# A nanobody against mitochondrial glutaredoxin-2

A lysine projected from a helix at the binding site on Neoptera mitochondrial glutaredoxin-2, its positive charge beside nonpolar side chains and exposed backbone. This was the surface approached by a 121-residue nanobody. All structures and binding effects described here were predicted by computer, not measured.

Target sequence: MGSLSSRRIPSPTQVMAATQFVKDAIAHDPIVIFSKSDCGYCQMAKECFDKLKATYKSIDLDKREDMDDIQDALEGITGARSVPRVFVNGVFIGGGSDVRKMSQNGKLEELLKK

Starting nanobody: QVQLQESGGGLVQAGGSLRLSCAASRSLSSFKQMNWYRQPPGMQRELVATITLYGIINYADSVKGRFTISRDRARNTVYLQMNSLKPEDTGVYYCNAWSINRRTREIEEYWGQGTQVTVSS

Here is the predicted structure of the unmutated complex.
């Protein structure tokens, strides 16, 4: 039996609000990184964009009271709660390792030229 | 307006397979993401699978290895192949898509009417 005490049971209203926040954020900025302060993969993703001199918006979830709600929303949108969750032009492109792979094979630069 | 129409649901015995289809009334390239959600009896709607504009695919843990999302851009259709079905997969399956209006930067979200999947033991 999975432990119910180890899983957050999200409120439908709070999840709806967090989902709207995520969708608004990715709609208004070309590059959005949902991040946490002490996250190596988050830094890895940011460095890939820094190398290309691309401006991104970092949303640091660990500095927010609604962190868990936003991570639940990200799970509902991307399939996972983990950070980073990286969006380019409103499209989810992956986590830190995915962005690094795209940077190494030149696909990240191609995506940003569009 | 954008319309999403699901088909392929039905009654199937545990261990069986079904393929759901979601036909969109406009080009799949106009959406940022297309999704399958399901609503089990008496429960909240939950994400099953996603496919983004760039072809990035993700699944809920409960269906990984059993379900496959795919698309046919020429037919404006997204599919959900459901194998090794279990009674707990029973529910209404909804196709969902969203886009971002370039002028207003507002989210435009679309839902199908749903298709019933019933898995008997």
């Amino acid at each position: 039996m999975g432990s119910l005490s180890s899983r957050r049971i999200p409120s439908p209203t709070q999840v709806m609000a967090a989902t709207q926040f995520v969708k608004d954020a990715i709609a208004h900025d070309p590059i959005v990184i949902f991040s946490k302060s002490d996250c190596g993969y988050c830094q890895m993703a940011k460095e890939c964009f820094d190398k290309l001199k691309a401006t991104y918006k970092s949303i640091d979830l660990d500095k927010r009271e609604d962190m868990d709600d936003i991570q639940d929303a990200l799970e509902g949108i991307t399939g996972a709660r983990s950070v980073p969750r990286v969006f380019v032009n409103g499209v989810f492109i992956g986590g830190g390792s995915d962005v690094r792979k795209m940077s190494q094979n030149g696909k990240l630069e191609e995506l940003l030229k569009k | 307006q954008v319309q999403l129409q699901e088909s392929g649901g039905g009654l199937v015995q545990a261990g069986g397979s079904l393929r759901l289809s979601c036909a969109a009334s406009r080009s799949l390239s106009s959406f940022k993401q297309m999704n399958w959600y399901r609503q089990p009896p008496g429960m909240q709607r939950e994400l099953v699978a996603t496919i983004t504009l760039y072809g990035i695919i993700n699944y809920a843990d409960s269906v990984k290895g059993r379900f496959t999302i795919s698309r046919d851009r020429a037919r404006n259709t997204v599919y959900l192949q459901m194998n090794s079905l279990k009674p707990e997969d029973t529910g209404v399956y909804y196709c969902n898509a969203w886009s971002i209006n370039r002028r207003t930067r507002e989210i435009e979200e679309y839902w199908g009417q749903g298709t019933q999947v019933t898995v008997s033991s």

Numbering is sequential along each chain and follows no antibody scheme. In the starting model, nanobody Glu109 formed a salt bridge with that lysine, target Lys23, while neighboring CDR3 residues covered target Ile26, Ala27 and His28. CDR2 rested on the strand bearing target Val91 and Ile93, and CDR1 and the framework reached the target's backbone around Gly76 and Ile77. Each variant made substitutions in the running best nanobody and was compared with it.

## 1. S29D + W98Y + I107F

Together, these substitutions were expected to enhance affinity, and the variant became the running best. In CDR3, Tyr98 gave up tryptophan's contact with target Lys23, kept Ile26 and hydrogen-bonded to the Gly90 backbone. Phe107 covered both Lys23 and Ile26, where isoleucine had reached only Lys23. CDR1 position 29 had no lasting contact either way. A polar anchor and broader packing plausibly helped, though no substitution can take sole credit.

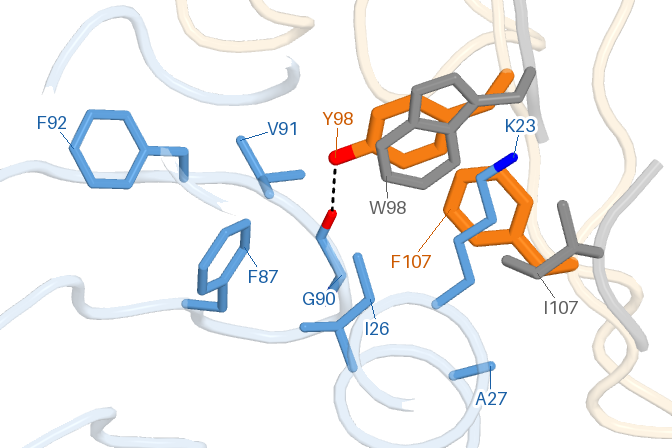
W98Y + I107F near target Lys23, Ile26 and Gly90, with old side chains gray, new ones orange and target residues blue. These views use one predicted model apiece and draw its polar contacts as dashes; some don't hold up in repeat predictions, and the text doesn't count them.

## 2. L28I

L28I was expected to leave affinity essentially unchanged and was not kept. Neither isomer at this CDR1 position engaged the target steadily.

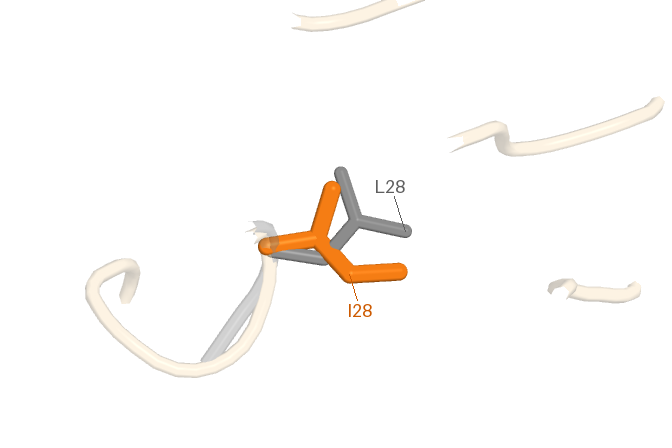
L28I, with no target residue near enough to draw.

## 3. K32Y + N58H + E109R

This combination was expected to reduce affinity sharply, and no reliable pose emerged. Lys32 in CDR1 had hydrogen-bonded to the backbone of target Asn89 and leaned on Val91, while Asn58 in CDR2 had only grazed Thr78 and Phe92. Replacing Glu109 with arginine put a positive charge where target Lys23 had found a negative one, a likely but unisolated cause.

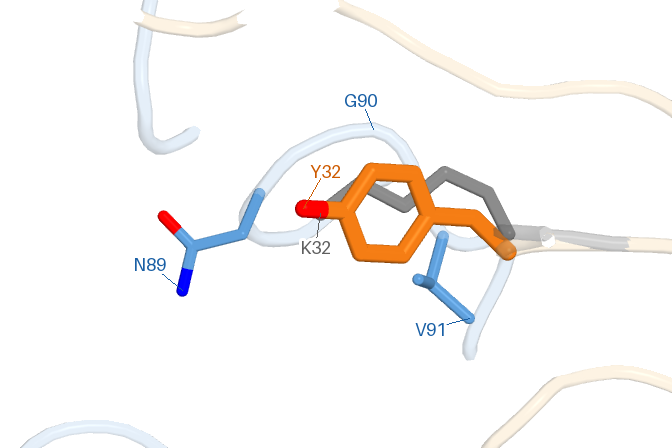
K32Y overlaid on the earlier pose, near target Asn89, Gly90 and Val91.

## 4. K32R + T52I

A large reduction in affinity was expected for this pair, which could not be placed confidently. Lys32 and CDR2's Thr52 had both touched target Val91. Two bulkier side chains may have crowded that spot, but the old contacts do not settle it.

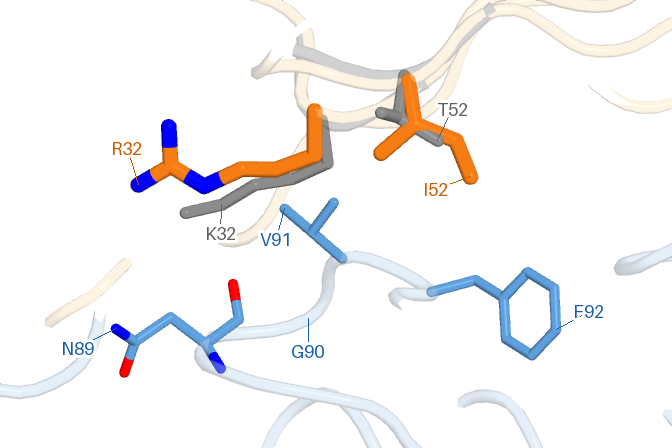
K32R + T52I overlaid on the earlier pose, near target Asn89, Val91 and Phe92.

## 5. Y98F + I100M + E109F

These CDR3 substitutions were expected to reduce affinity greatly, leaving the pose uncertain. They removed Tyr98's hydroxyl, the presumed partner of the target's Gly90 backbone, and the charge that paired with Lys23. They also replaced Ile100, which had fitted against target Ala27 and Gly90. Any of these changes could have contributed.

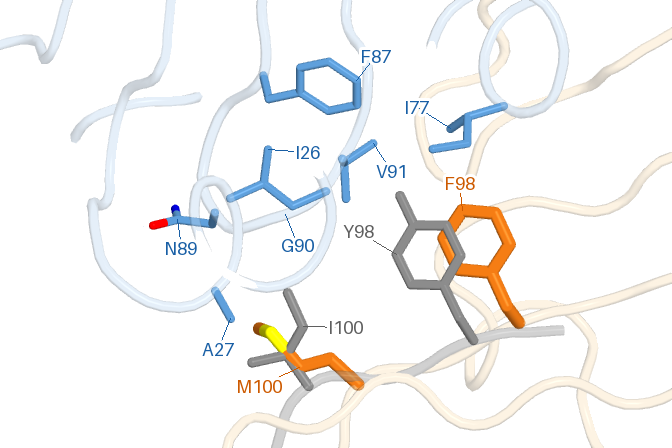
Y98F + I100M near target Ile26, Ala27 and Gly90.

## 6. R105K

No real change in affinity was expected from R105K, and the running best stood. Arginine at this CDR3 position had lain against target His28, whereas lysine only brushed it and Ala27. That packing apparently mattered little.

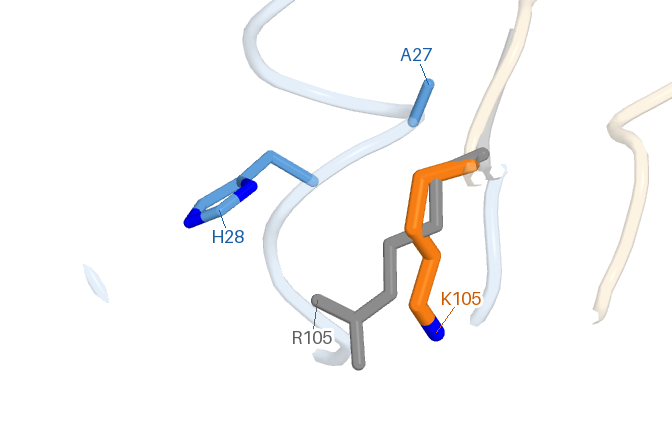
R105K beside target Ala27 and His28.

## 7. K32L

With K32L, expected affinity stayed about level, so lysine was retained. Leucine could not hydrogen-bond to target Asn89 but settled against Gly90 and Val91, while nanobody Tyr54 lost touch with target Ile93. The hydrogen bond seemed dispensable, at least with nonpolar packing in its place.

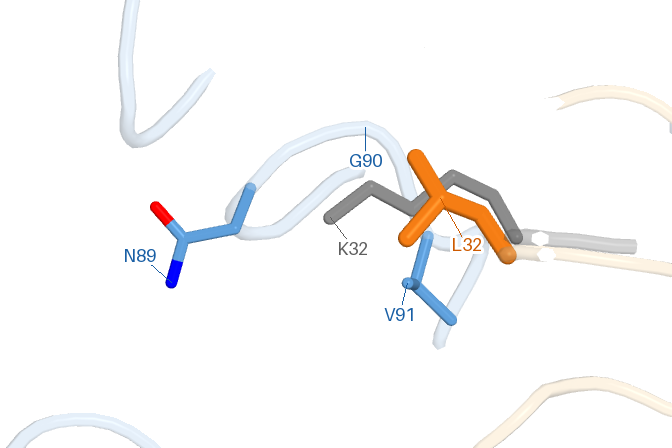
K32L beside target Asn89, Gly90 and Val91.

## 8. N58Q

N58Q was expected to make little difference to affinity and was set aside. The longer amide rested on target Phe92, which asparagine had only skimmed, but the closer contact brought no evident benefit.

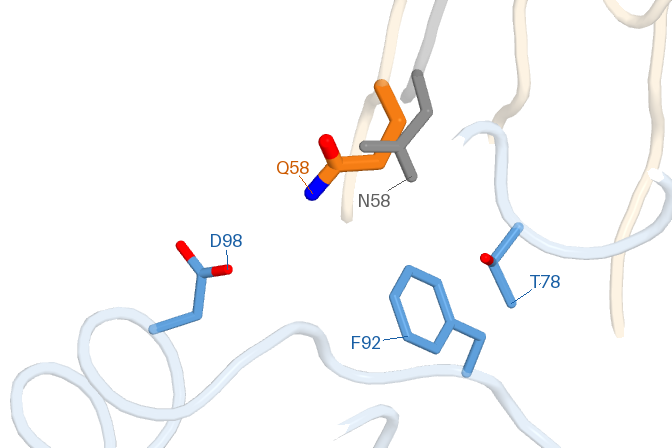
N58Q near target Thr78 and Phe92.

## 9. F107N

On its own, F107N was expected to reduce affinity severely, and the model found no dependable pose. Phenylalanine had covered target Ile26 and Lys23, whose long hydrocarbon stem can serve as a packing surface. A small polar amide presumably could not replace that cover.

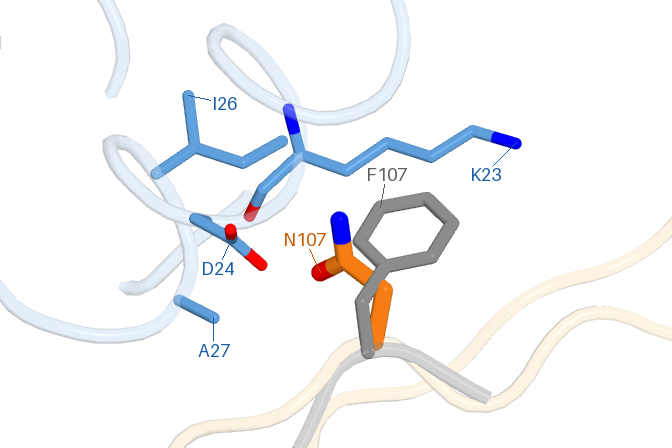
F107N overlaid on the earlier pose, near target Lys23 and Ile26.

## 10. Y98L + I100N + F107D

Affinity was expected to fall steeply with this set, and no convincing complex formed. The original CDR3 residues had covered target Lys23, Ile26, Ala27 and Gly90. Aspartate might in principle have paired with Lys23, but variant 9 suggests that a small polar residue at 107 could alone account for the loss.

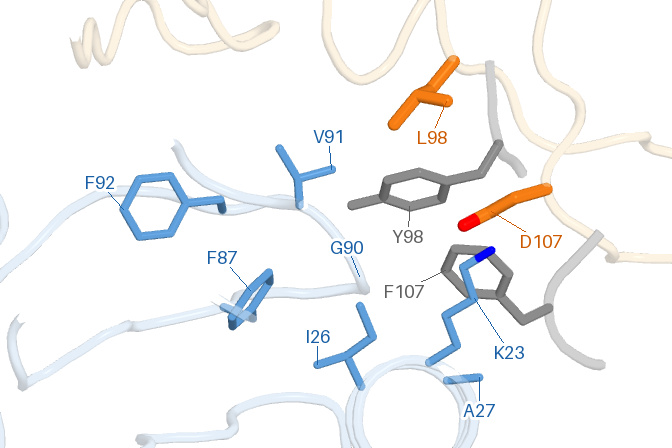
Y98L + F107D near target Lys23, Ile26 and Gly90.

## 11. E109Y

E109Y was expected to reduce affinity and was dropped. Tyrosine lay against target Lys23 but could not form the salt bridge. Nanobody Tyr98 also lost target Ile26, and framework Leu47 lost Gly76 and Thr78. New contacts with target Ala27, Val91 and Phe92 did not compensate, suggesting that the charge pair helped seat the nanobody.

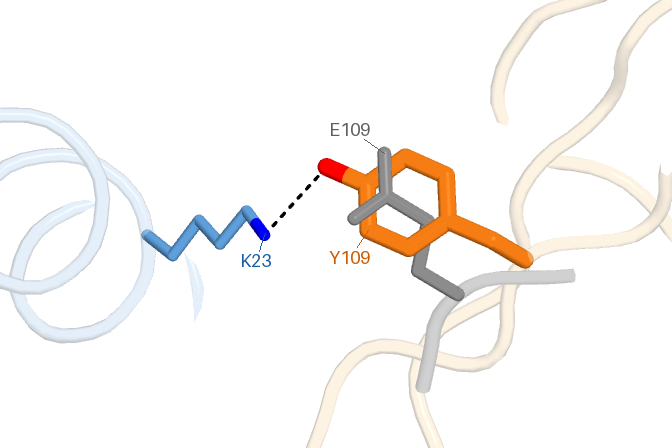
E109Y beside target Lys23.

## 12. L53Q

Expected affinity hardly moved with L53Q, which was not carried forward. Leucine and glutamine at this CDR2 position both made only glancing contact with target Val91. Nanobody Arg105 gained a hydrogen bond to the target's Ala27 backbone, to no apparent advantage.

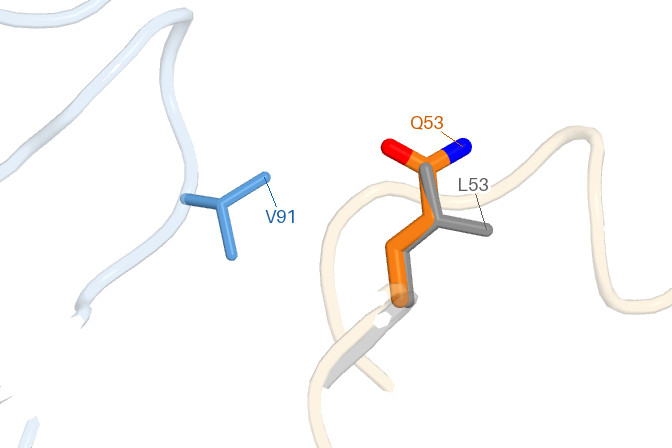
L53Q beside target Val91.

## 13. Y54L + S99D

This pair was expected to enhance affinity and became the running best. Leu54 in CDR2 kept tyrosine's contacts with target Val91 and Leu111 but not Ile93, and CDR3 position 99 stayed clear of the target. Nanobody Lys32 and Leu53 gained packing on target Gly90 and Val91, respectively, while Leu47 and Thr52 each lost some contact. Leucine may suit this aliphatic patch, but an indirect effect of Asp99 is also possible.

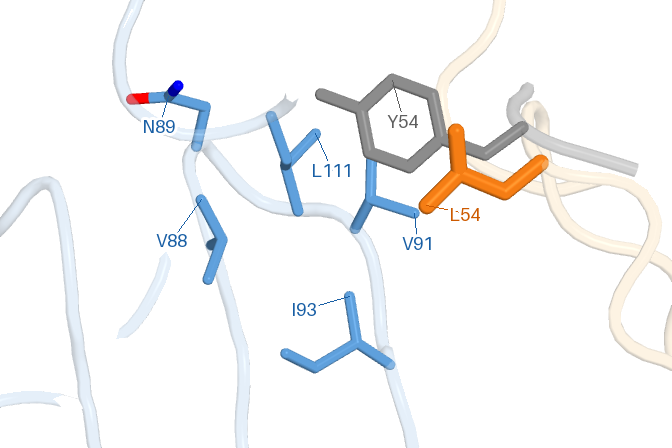
Y54L near target Val91, Ile93 and Leu111.

## 14. Q33E + L54S + Y98L

The expectation here was a large reduction in affinity. Gln33 in CDR1 had hydrogen-bonded to the target's Ile77 backbone, Leu54 had covered Val91 and Leu111, and Tyr98 had held Ile26 and Gly90. The nanobody now adopted a different pose, with Glu33 bonded to the backbone of target Gly40, Ser54 bonded to Asp38, and Leu98 against Gly40 and Tyr41. Losing several anchors together probably released the original site.

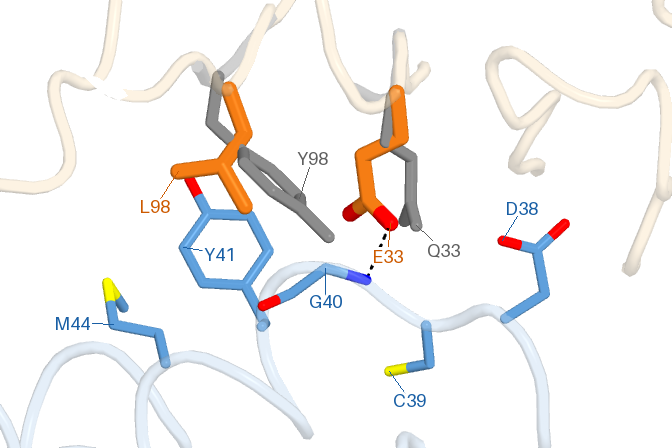
Q33E + Y98L near target Asp38, Gly40 and Tyr41, with the old nanobody overlaid on the new pose.

## 15. T52Y + L54V + R105H

These substitutions were expected to reduce affinity markedly and gave no trustworthy pose. Thr52 had just reached target Val91 and Phe92, and Arg105 had just reached Ala27 and His28. Tyrosine may have been too large at 52, or valine too short to match Leu54's reach to target Val91 and Leu111.

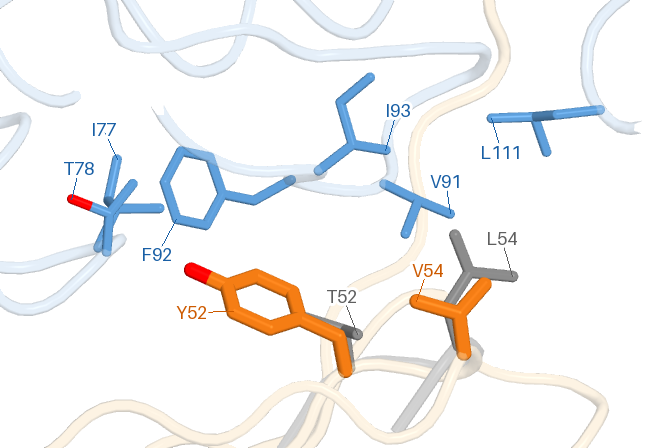
T52Y + L54V overlaid on the earlier pose, near target Val91, Phe92 and Leu111.

## 16. N35T

N35T was expected to enhance affinity, making it the running best. Neither residue at this CDR1 position held a steady target contact, so direct interactions do not explain the gain. Framework Leu47 did gain packing on target Ile77 and Gly79, perhaps through a small adjustment of the binding face.

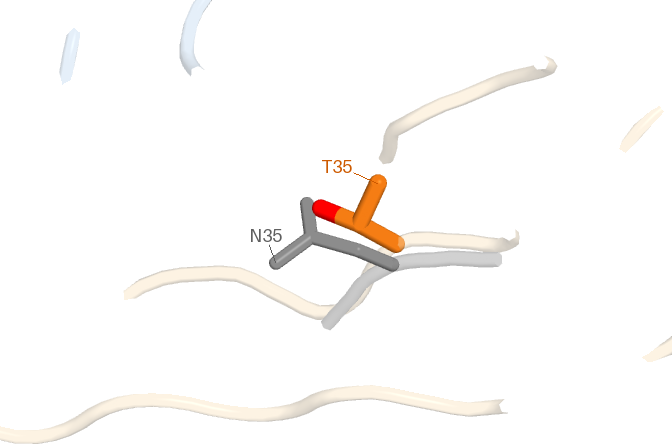
N35T, with no target residue within drawing range.

## 17. Q33R + L54M + I100V

Expected affinity dropped far below that of the running best, and the pose was unresolved. The substitutions altered the hydrogen-bond partner of target Ile77, the cover over Val91 and Leu111, and the fit against Ala27 and Gly90. Arginine's bulk is a suspect, but the effects cannot be separated.

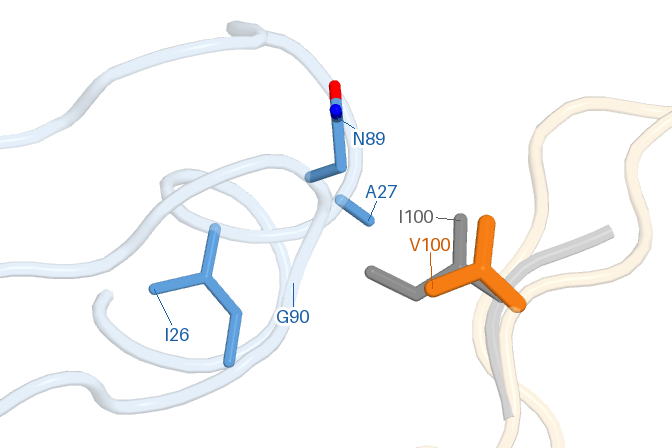
I100V overlaid on the earlier pose, near target Ala27 and Gly90.

## 18. Q33N + R105L

This pair was expected to leave affinity much as it was and was not adopted. The shorter Asn33 lost the backbone hydrogen bond and only grazed target Ile77, while Leu105 lay against His28 as arginine had. Neither that bond nor the charge at 105 appeared essential.

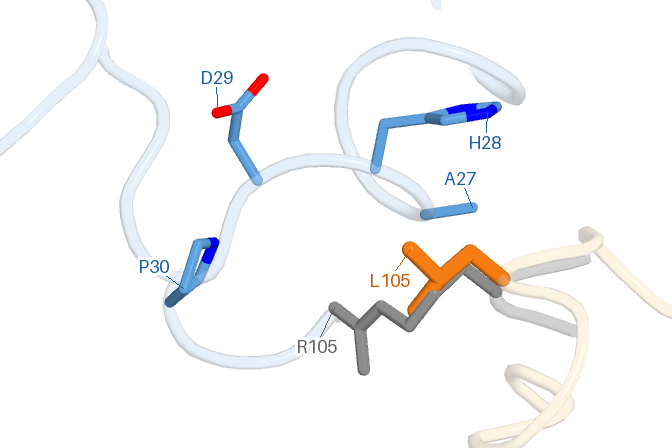
R105L beside target Ala27 and His28.

## The final design

Variant 16 was the overall best, carrying S29D + N35T + Y54L + W98Y + S99D + I107F. Its interface was confidently modelled, and its expected affinity was far above that of the starting nanobody.

Final nanobody: QVQLQESGGGLVQAGGSLRLSCAASRSLDSFKQMTWYRQPPGMQRELVATITLLGIINYADSVKGRFTISRDRARNTVYLQMNSLKPEDTGVYYCNAYDINRRTREFEEYWGQGTQVTVSS

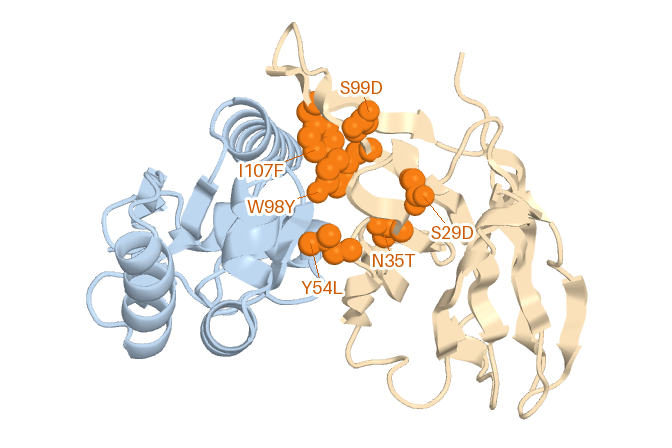
The final complex, with the target pale blue, the nanobody pale orange and the substituted side chains as orange spheres.

## What the target wants

Most clearly, the predictions favored a large hydrophobic side chain at nanobody position 107, covering target Lys23 and Ile26, and glutamate at 109 to pair with Lys23. With support only from combined substitutions, they also favored Tyr98 bonded to the target's Gly90 backbone, Ile100 against Ala27, and Leu54 over Val91 and Leu111. The framework contributed through Tyr37 and Leu47 around target Gly76, and threonine was preferred to asparagine at 35 despite making no steady contact.

Nanobody positions 28, 32, 33, 53, 58 and 105 each tolerated a substitution without predicted gain. The predictions argued against small polar residues at 107 and against losing the negative charge at 109. Bulkier residues at 52 and replacements for Tyr98 or Ile100 also warrant caution, although they were only tested alongside other changes.